# Fitting a helical minibinder to a YbaB/EbfC family protein

A surface built largely from alanine, valine and leucine offers a binder few polar groups to pair with. The chemical problem is to cover such a surface closely while accommodating the charged side chains scattered around it. Here the surface was a mostly helical site on a YbaB/EbfC family nucleoid-associated protein from Asanoa, and the binder was a 70-residue miniprotein.

Target sequence: MTVPDPFALAEAVRGLAADPTALQDHLGTVVSGVAAESFTGSALSGGVVATVDGLGALRGIEITETARRRTDNLTLGDAITEAVAAAERTARTTLVSRAAAVALNHRYGAVLTEEQLRRFIPE

Starting binder sequence: MDDDDDEDLAAYEAFARVFINLLAHEMREQGYDEEEIEEWEKEFKNDKDFKDFLGQFYAVFRRERRRRRR

A model of the two together, with the target as the first chain:
Amino acid sequence: MTVPDPFALAEAVRGLAADPTALQDHLGTVVSGVAAESFTGSALSGGVVATVDGLGALRGIEITETARRRTDNLTLGDAITEAVAAAERTARTTLVSRAAAVALNHRYGAVLTEEQLRRFIPE
Amino acid sequence: MDDDDDEDLAAYEAFARVFINLLAHEMREQGYDEEEIEEWEKEFKNDKDFKDFLGQFYAVFRRERRRRRR
């Protein structure tokens, strides 16, 4: 059974603020863990791949030789921006869904999973 | 630092939205119409306890980003 009553869920969310030390410890663990992970985004059908950590810090950009040779500078610049943005969205989605799941599990029990919460995060 | 602020705000907004969207989804499942949900969202977004909760996430996120930068 997931959370069936929106007002009970709202009360649970408001209740999360009541124990700030415990909440910050749980969120700190999630944030530190996701910060150690890498997330990718791509453009030009894999010709440009960006890698970020879970906090959105850029780790690297890889551009294939074919993309470098066959793509004008403006298109390549746009592709880099697109790849980085995609990597950042993936990292942000993972961080937010995992943090939300941990927070809700702390207060409400293991009712909602990271995967179930992903659908509620805007792109 | 301004670019970092944009990334920080994006994470904050996404974190707030997951809860608002989840709650709106549950309200739709219970039969509330979109006007009722919108009115509730306005109140919930400004709830002090919810904003305090969001602030705790934001503080943790920013602290870890600073720790990982020089």
């Amino acid at each position: 059974m997931t959370v069936p009553d929106p007002f009970a869920l709202a009360e649970a969310v408001r209740g999360l603020a009541a124990d700030p030390t415990a909440l910050q410890d749980h969120l700190g663990t999630v944030v530190s863990g996701v910060a150690a992970e890498s997330f990718t985004g791509s453009a030009l059908s894999g010709g440009v791949v960006a890698t970020v950590d879970g906090l959105g810090a850029l780790r690297g950009i890889e551009i294939t030789e074919t993309a470098r040779r066959r793509t004008d500078n403006l298109t390549l610049g746009d592709a880099i921006t697109e790849a980085v943005a995609a990597a950042e969205r993936t990292a942000r989605t993972t961080l937010v869904s995992r943090a939300a799941a941990v927070a809700l599990n702390h207060r409400y029990g293991a009712v909602l999973t990271e995967e179930q919460l992903r659908r509620f995060i805007p792109e | 630092m301004d670019d970092d602020d944009d990334e920080d705000l994006a994470a904050y907004e996404a974190f707030a939205r997951v809860f608002i969207n989840l709650l709106a989804h549950e309200m739709r499942e219970q039969g509330y119409d979109e006007e009722e949900i919108e009115e509730w969202e306005k109140e919930f977004k400004n709830d002090k306890d919810f904003k305090d909760f969001l602030g705790q996430f934001y503080a943790v996120f920013r602290r870890e980003r600073r720790r990982r930068r020089r």

All structures and effects were computed rather than measured, by comparing predicted interfaces. Each mutant was made from, and judged against, the best design so far, called the template.

## The first two helices

The first mutant had alanine in place of Val18, leucine in place of Phe19, tyrosine in place of Leu23 and glutamine in place of Met27. Predicted binding was far weaker. In the template, these first-helix residues covered a nonpolar stretch that included the target's Pro6, Leu9, Val13, Val96 and Leu117. Smaller or more polar side chains may have covered it poorly, but the mutant could not be placed reliably and no edit could be singled out.

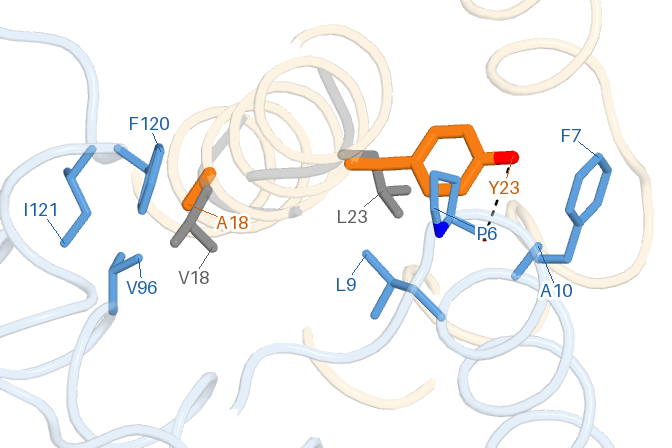
Alanine in place of Val18 and tyrosine in place of Leu23 near the target's Leu9, Ala10 and Val96, with old side chains gray, new ones orange and target residues blue. Throughout, dashed lines are the polar contacts of just the one model drawn; only those that persist from model to model count as bonds in the text.

Isoleucine in place of Phe44, in the second helix, was expected to reduce affinity greatly. The ring had rested on the target's Ala10 and Val13. A β-branched side chain may have fitted badly here, although the modelled complex was too uncertain to show why.

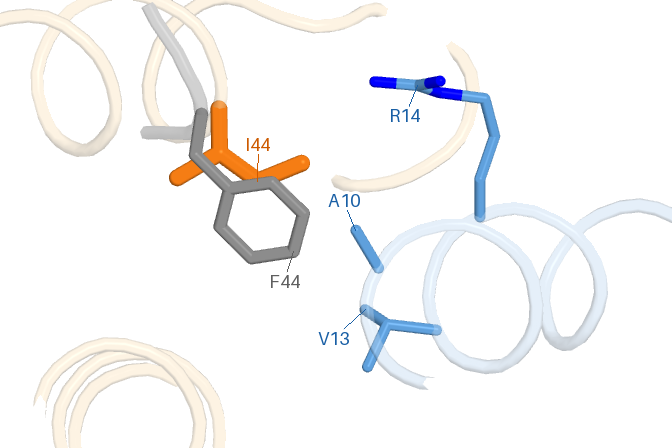
Isoleucine in place of Phe44, beside the target's Ala10, Val13 and Arg14.

## The third helix and its polar end

Aspartate in place of Asn21, valine in place of Phe50, isoleucine in place of Gln56 and histidine in place of Arg68 together gave much lower predicted affinity. Asp21 lost the hydrogen bond to the backbone of the target's Phe120, plausibly because a carboxylate cannot donate one as an amide does. Val50 only grazed the target's Val13, and Ile56 shifted from the target's Pro20 toward Gln24. New hydrogen bonds from His68 to the target's Asp53 and Arg59 evidently did not rescue the combination.

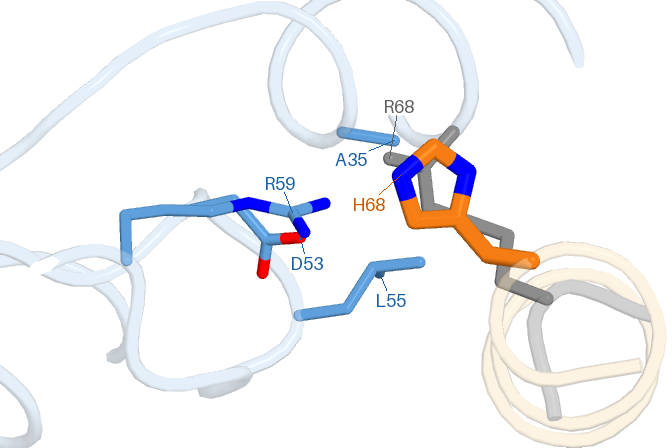
Histidine in place of Arg68, with the target's Ala35, Asp53, Leu55 and Arg59.

Lysine in place of Arg68 left predicted affinity essentially unchanged. Like arginine, it formed a salt bridge with the target's Asp53, hydrogen-bonded to the backbone of the target's Ala35 and lay near the like-charged Arg59. The starting design remained the template.

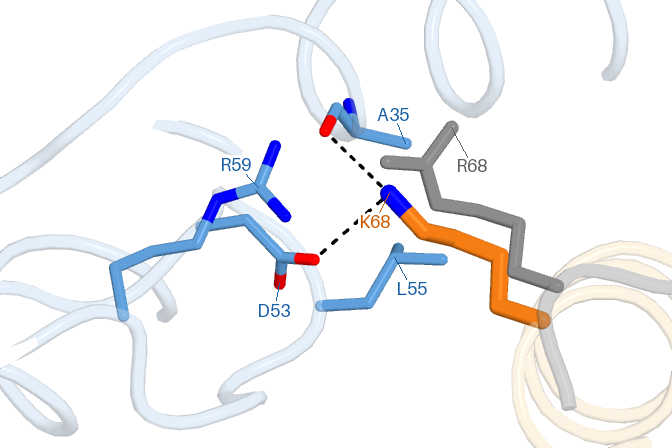
Lysine in place of Arg68, with the target's Ala35, Asp53 and Arg59.

The next mutant combined phenylalanine in place of Arg17, isoleucine in place of Phe19, leucine in place of Phe44 and aspartate in place of Arg68. It was computed to be highly unfavorable, and no dependable binding mode emerged. Two interface rings were removed, as was the arginine lying against the target's Pro122, and an acid replaced the partner of the target's Asp53. Their separate effects were unknown.

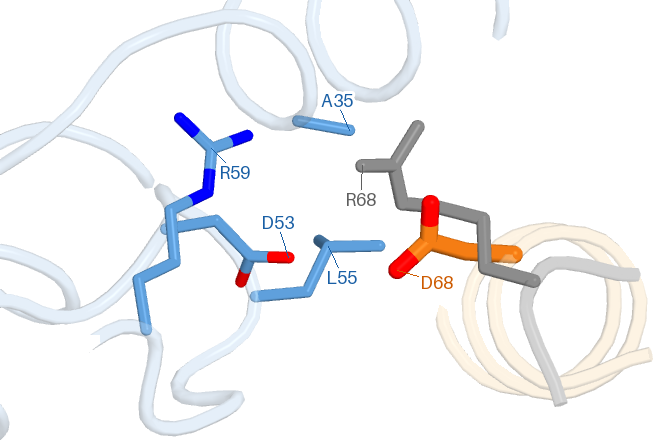
Aspartate in place of Arg68, near the target's Asp53 and Arg59.

## The central nonpolar surface

With tyrosine in place of Val18, predicted binding was drastically weaker. The valine had nestled among the target's Val96, Leu117 and Ile121. A rigid phenol was probably too bulky for that recess, though the mutant's position was too uncertain to confirm this.

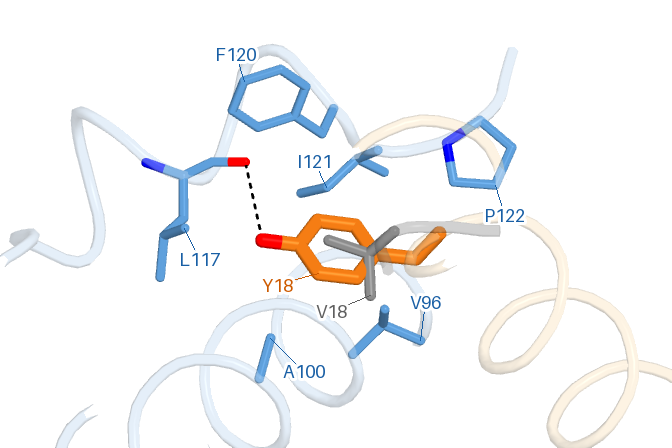
Tyrosine in place of Val18, among the target's Val96, Leu117 and Ile121.

Valine in place of Phe15, valine in place of Asn21, phenylalanine in place of Leu22 and tyrosine in place of Val60 were jointly expected to reduce affinity sharply. The set removed a ring from the target's Val96, Ala99 and Ala100, eliminated the amide bonded to the target's Phe120, and enlarged two side chains already in contact. Without a credible complex, lost contacts could not be distinguished from crowding.

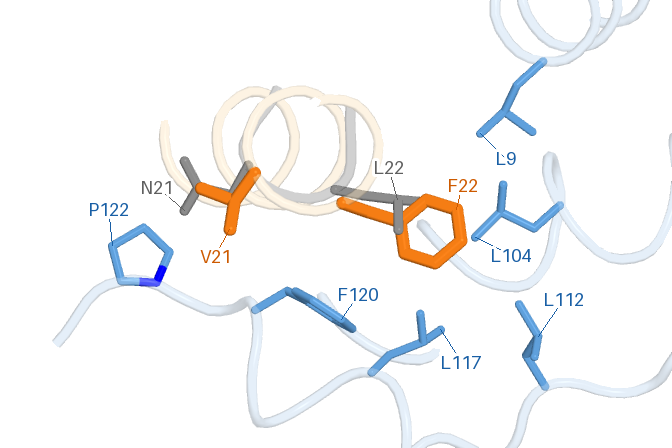
Phenylalanine in place of Leu22 and valine in place of Asn21, near the target's Leu9 and Phe120.

Histidine in place of Phe15 lowered predicted affinity by a large margin. The new ring kept contact with the target's Val96 but left Ala99 and Ala100 for Arg92, and neighboring contacts rearranged. An alanine-lined patch offers imidazole nitrogens few partners, which may explain why it suited phenylalanine better.

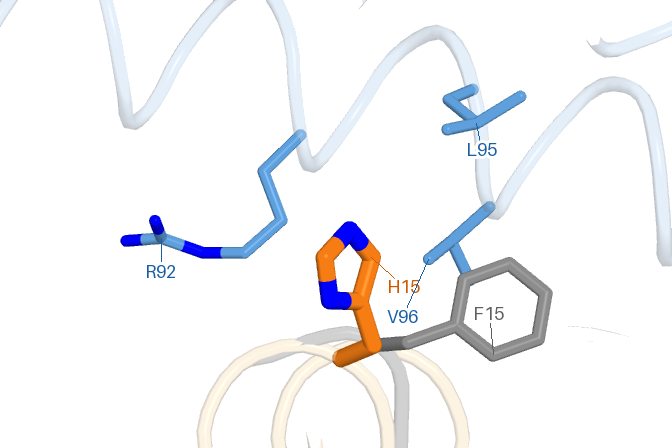
Histidine in place of Phe15 near the target's Arg92, Leu95 and Val96, with the old binder laid onto the new pose.

## The target's N-terminal helix and the neighboring recess

Phenylalanine in place of Trp40 was expected to enhance affinity. Tryptophan in this second-helix position had only brushed the target's Phe7 and Ala10, whereas phenylalanine settled against both. The smaller ring apparently allowed a closer fit. Elsewhere, the binder's Glu7 gained a salt bridge with the target's Arg92. This mutant became the template.

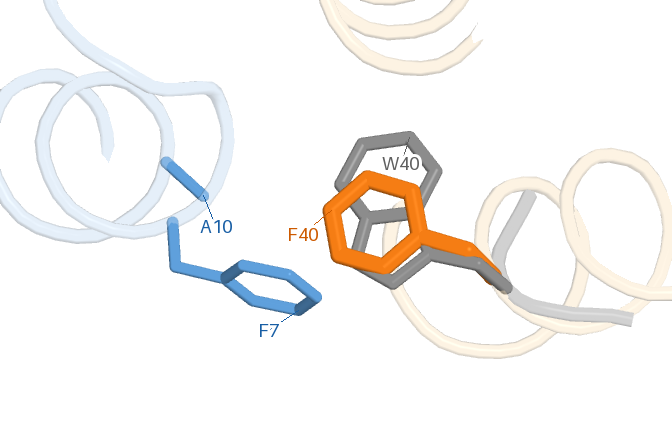
Phenylalanine in place of Trp40, beside the target's Phe7 and Ala10.

Phenylalanine in place of Val18 was computed to be strongly unfavorable. The ring reached the target's Ala100 but lost Ile121, and the binder's Leu22 parted from the target's Leu112. Since tyrosine had fared similarly, the difficulty seemed to lie in aromatic bulk and shape, even without a hydroxyl.

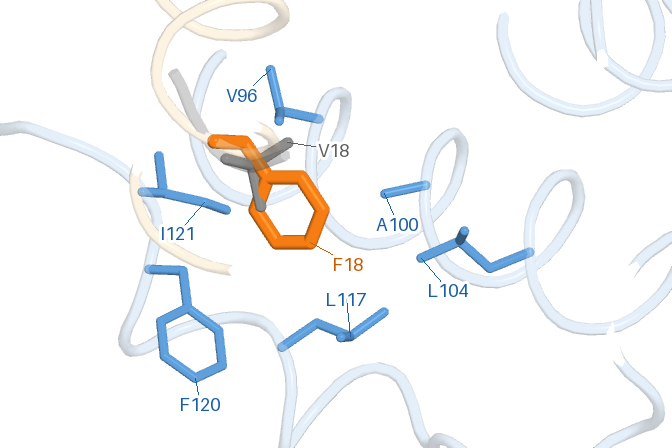
Phenylalanine in place of Val18, among the target's Val96, Ala100, Leu117 and Ile121.

Another mutant carried leucine in place of Val18, phenylalanine in place of Leu23, arginine in place of Gln30 and histidine in place of Phe61. Predicted binding was stronger. Leu18 gave up the target's Phe120 but reached Ala100 while keeping Ile121, which phenylalanine had not managed. Phe23 extended its position's coverage from the target's Leu9 and Ala10 to Val13, and Arg30 added contact with the target's Asp5. His61 held the target's Leu55 and Leu95 more loosely than its predecessor. Fuller nonpolar coverage was a plausible cause, though no edit was isolated. All four passed into the new template.

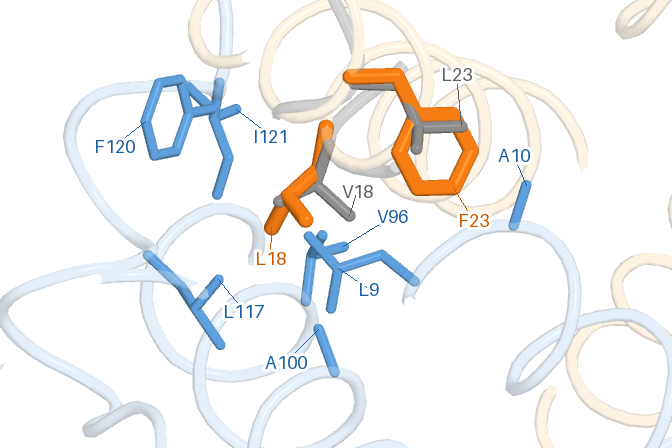
Leucine in place of Val18 and phenylalanine in place of Leu23, with the target's Leu9, Ala10, Ala100 and Ile121.

## The margins of the interface

Isoleucine in place of Val60 made little difference to predicted affinity, and the template was retained. Both third-helix side chains lay against the target's Gln24, Leu27 and Val31, suggesting that the extra carbon was tolerated but found nothing new to cover.

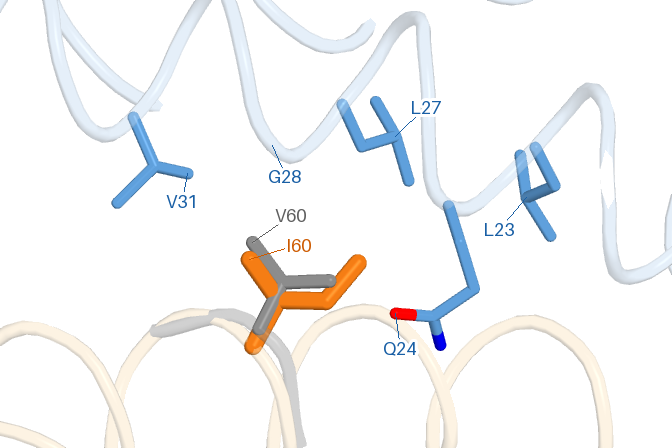
Isoleucine in place of Val60, beside the target's Gln24, Leu27 and Val31.

Alanine in place of Glu29, in the first helix, was computed to be neutral. Neither residue made lasting contact with the target, so the lost charge presumably had no role at the interface.

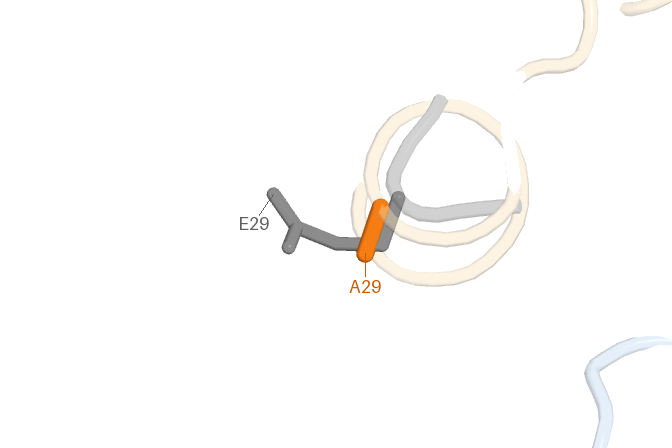
Alanine in place of Glu29, with no target residue close enough to be drawn.

With isoleucine in place of Arg68, predicted binding was about as strong as before. In this template the arginine merely leaned on the target's Ala35, without its earlier salt bridge, and isoleucine lightly touched the target's Ala35 and Leu55. A positive charge therefore appeared dispensable here.

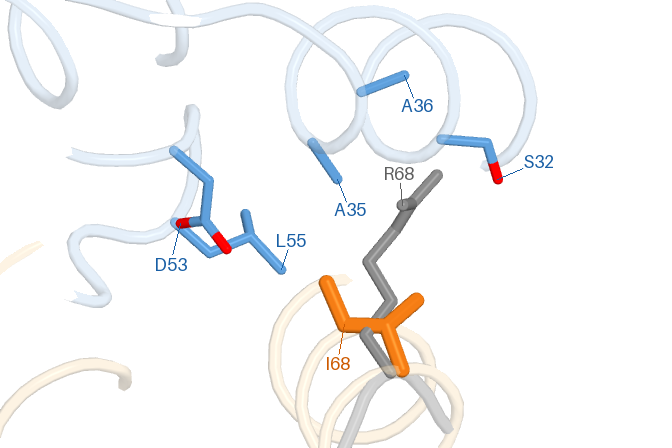
Isoleucine in place of Arg68, near the target's Ala35 and Leu55.

Asparagine in place of His25 was not expected to alter affinity appreciably. A hydrogen bond to the target's Arg119 disappeared, while contact with the target's Phe120 persisted. Such a bond may add little where water can substitute for it.

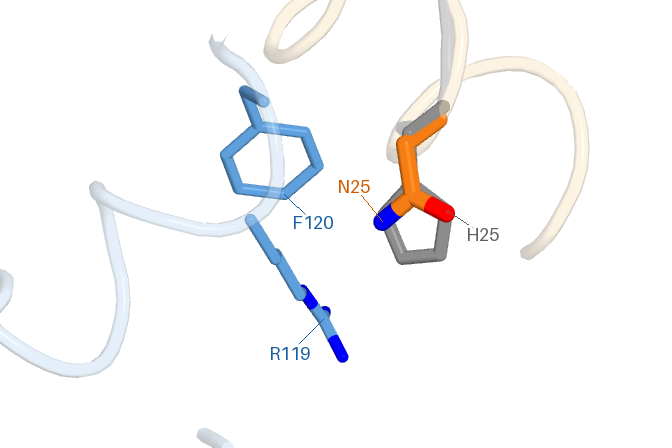
Asparagine in place of His25, with the target's Arg119 and Phe120.

Glutamine in place of Arg30 restored the starting residue, and predicted affinity held steady. Contact with the target's Pro6 remained and that with Asp5 was lost. Arginine was thus unlikely to have driven the earlier four-edit gain, although it stayed in the template.

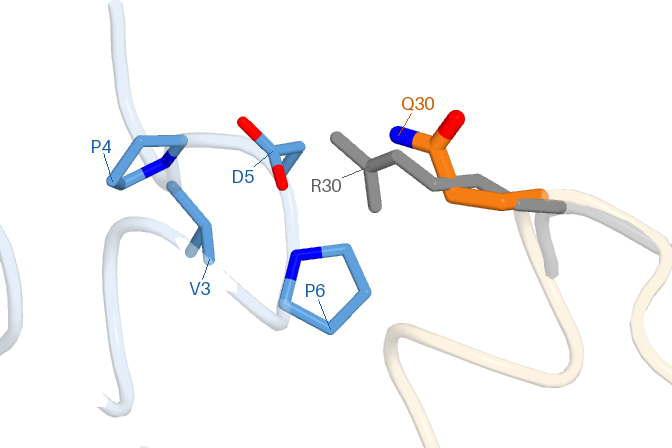
Glutamine in place of Arg30, near the target's Asp5 and Pro6.

## The surface around the target's Val13

Glutamine in place of Glu26, lysine in place of Phe44, asparagine in place of Asp52 and methionine in place of Phe53 together left predicted binding much the same. Gln26 lost the target's Val3, and Asn52 made no stable contact. Met53 kept the target's Leu23 but relinquished Val13, Leu16 and Ala103. Lys44 left the target's Ala10 and Arg14 to form a salt bridge with Asp5, which may have offset some losses. The contacts did not fully explain this tolerance, but a ring at position 44 was evidently not essential in this setting. None of the edits was kept.

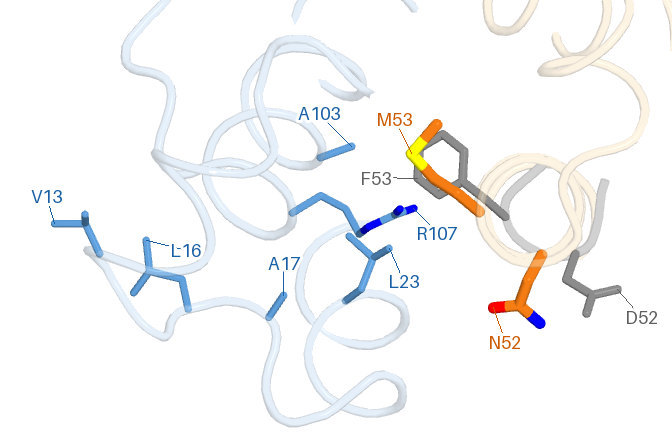
Methionine in place of Phe53 and asparagine in place of Asp52, near the target's Leu16, Ala17 and Leu23.

Proline in place of Phe19 gave weaker predicted binding. The ring had spanned the target's Val13, Ala100 and Leu104, and proline engaged none of them consistently. Lacking a backbone amide hydrogen, it may also have strained the first helix.

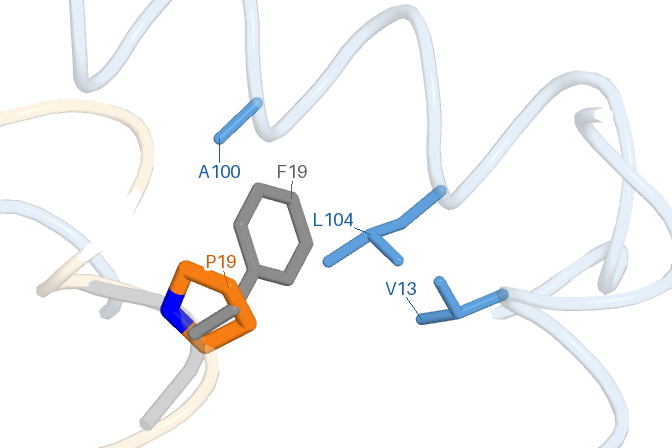
Proline in place of Phe19, with the target's Val13, Ala100 and Leu104.

Lysine in place of Leu18, glutamine in place of Asp52, leucine in place of Phe53 and isoleucine in place of Val60 were expected to reduce affinity severely. The mutant could not be positioned with confidence. Ile60 alone had been neutral, and other substitutions at positions 52 and 53 had been tolerated. Suspicion therefore fell on Lys18, which would bring a charge among the target's Val96, Leu117 and Ile121, but its effect was not isolated.

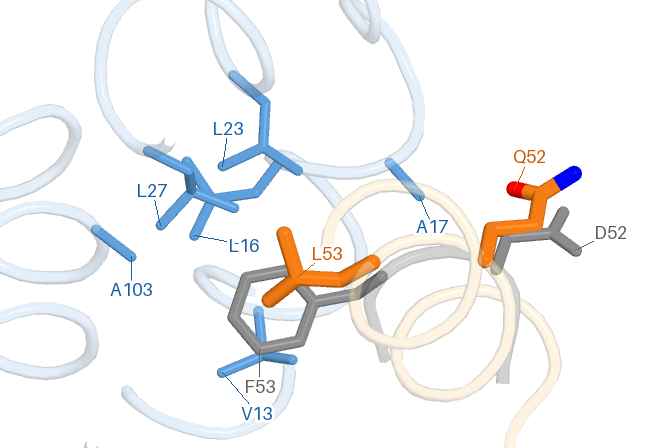
Leucine in place of Phe53 and glutamine in place of Asp52 near the target's Val13, Leu16 and Ala17, with the mutant laid onto the template's pose.

## The complete interface

The best design carried Leu18, Phe23, Arg30, Phe40 and His61. Its predicted binding was far stronger than that of the starting design, and its interface was modelled with confidence.

Final binder sequence: MDDDDDEDLAAYEAFARLFINLFAHEMRERGYDEEEIEEFEKEFKNDKDFKDFLGQFYAVHRRERRRRRR

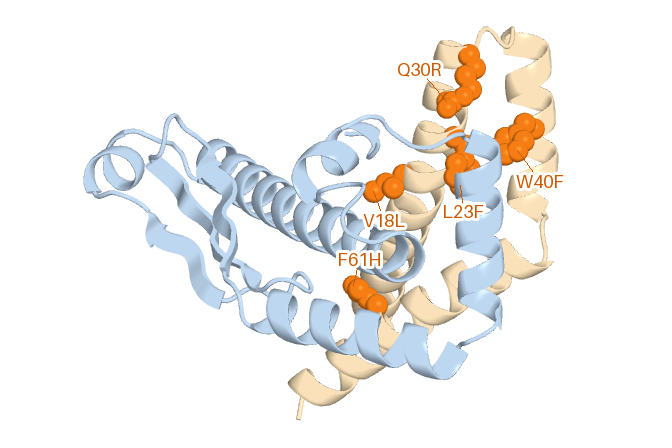
The whole final complex, with the target pale blue, the binder pale orange and side chains that differ from the start as orange spheres.

The predictions favored a nonpolar face on the binder's first helix: phenylalanine at position 15 over the target's Val96, Ala99 and Ala100, a medium aliphatic residue at 18 beside the target's Leu117 and Ile121, and phenylalanine at 19 across the target's Val13 and Leu104. Phenylalanine was preferred to tryptophan at 40, against the target's Phe7. Phe23 and the backbone hydrogen bond from Asn21 belonged to the best design, but were tested only in combinations. The third helix covered further nonpolar surface through Phe53, Phe57 and Val60, accepting isoleucine at 60, while positions 25, 29, 30 and 68 offered some freedom.

The predictions argued against aromatic rings and probably charge at 18, histidine at 15, proline at 19 and, at least in the starting design, isoleucine at 44. Overall they favored nonpolar side chains sized to each hollow, with little dependence on the individual polar contacts tested at the margins.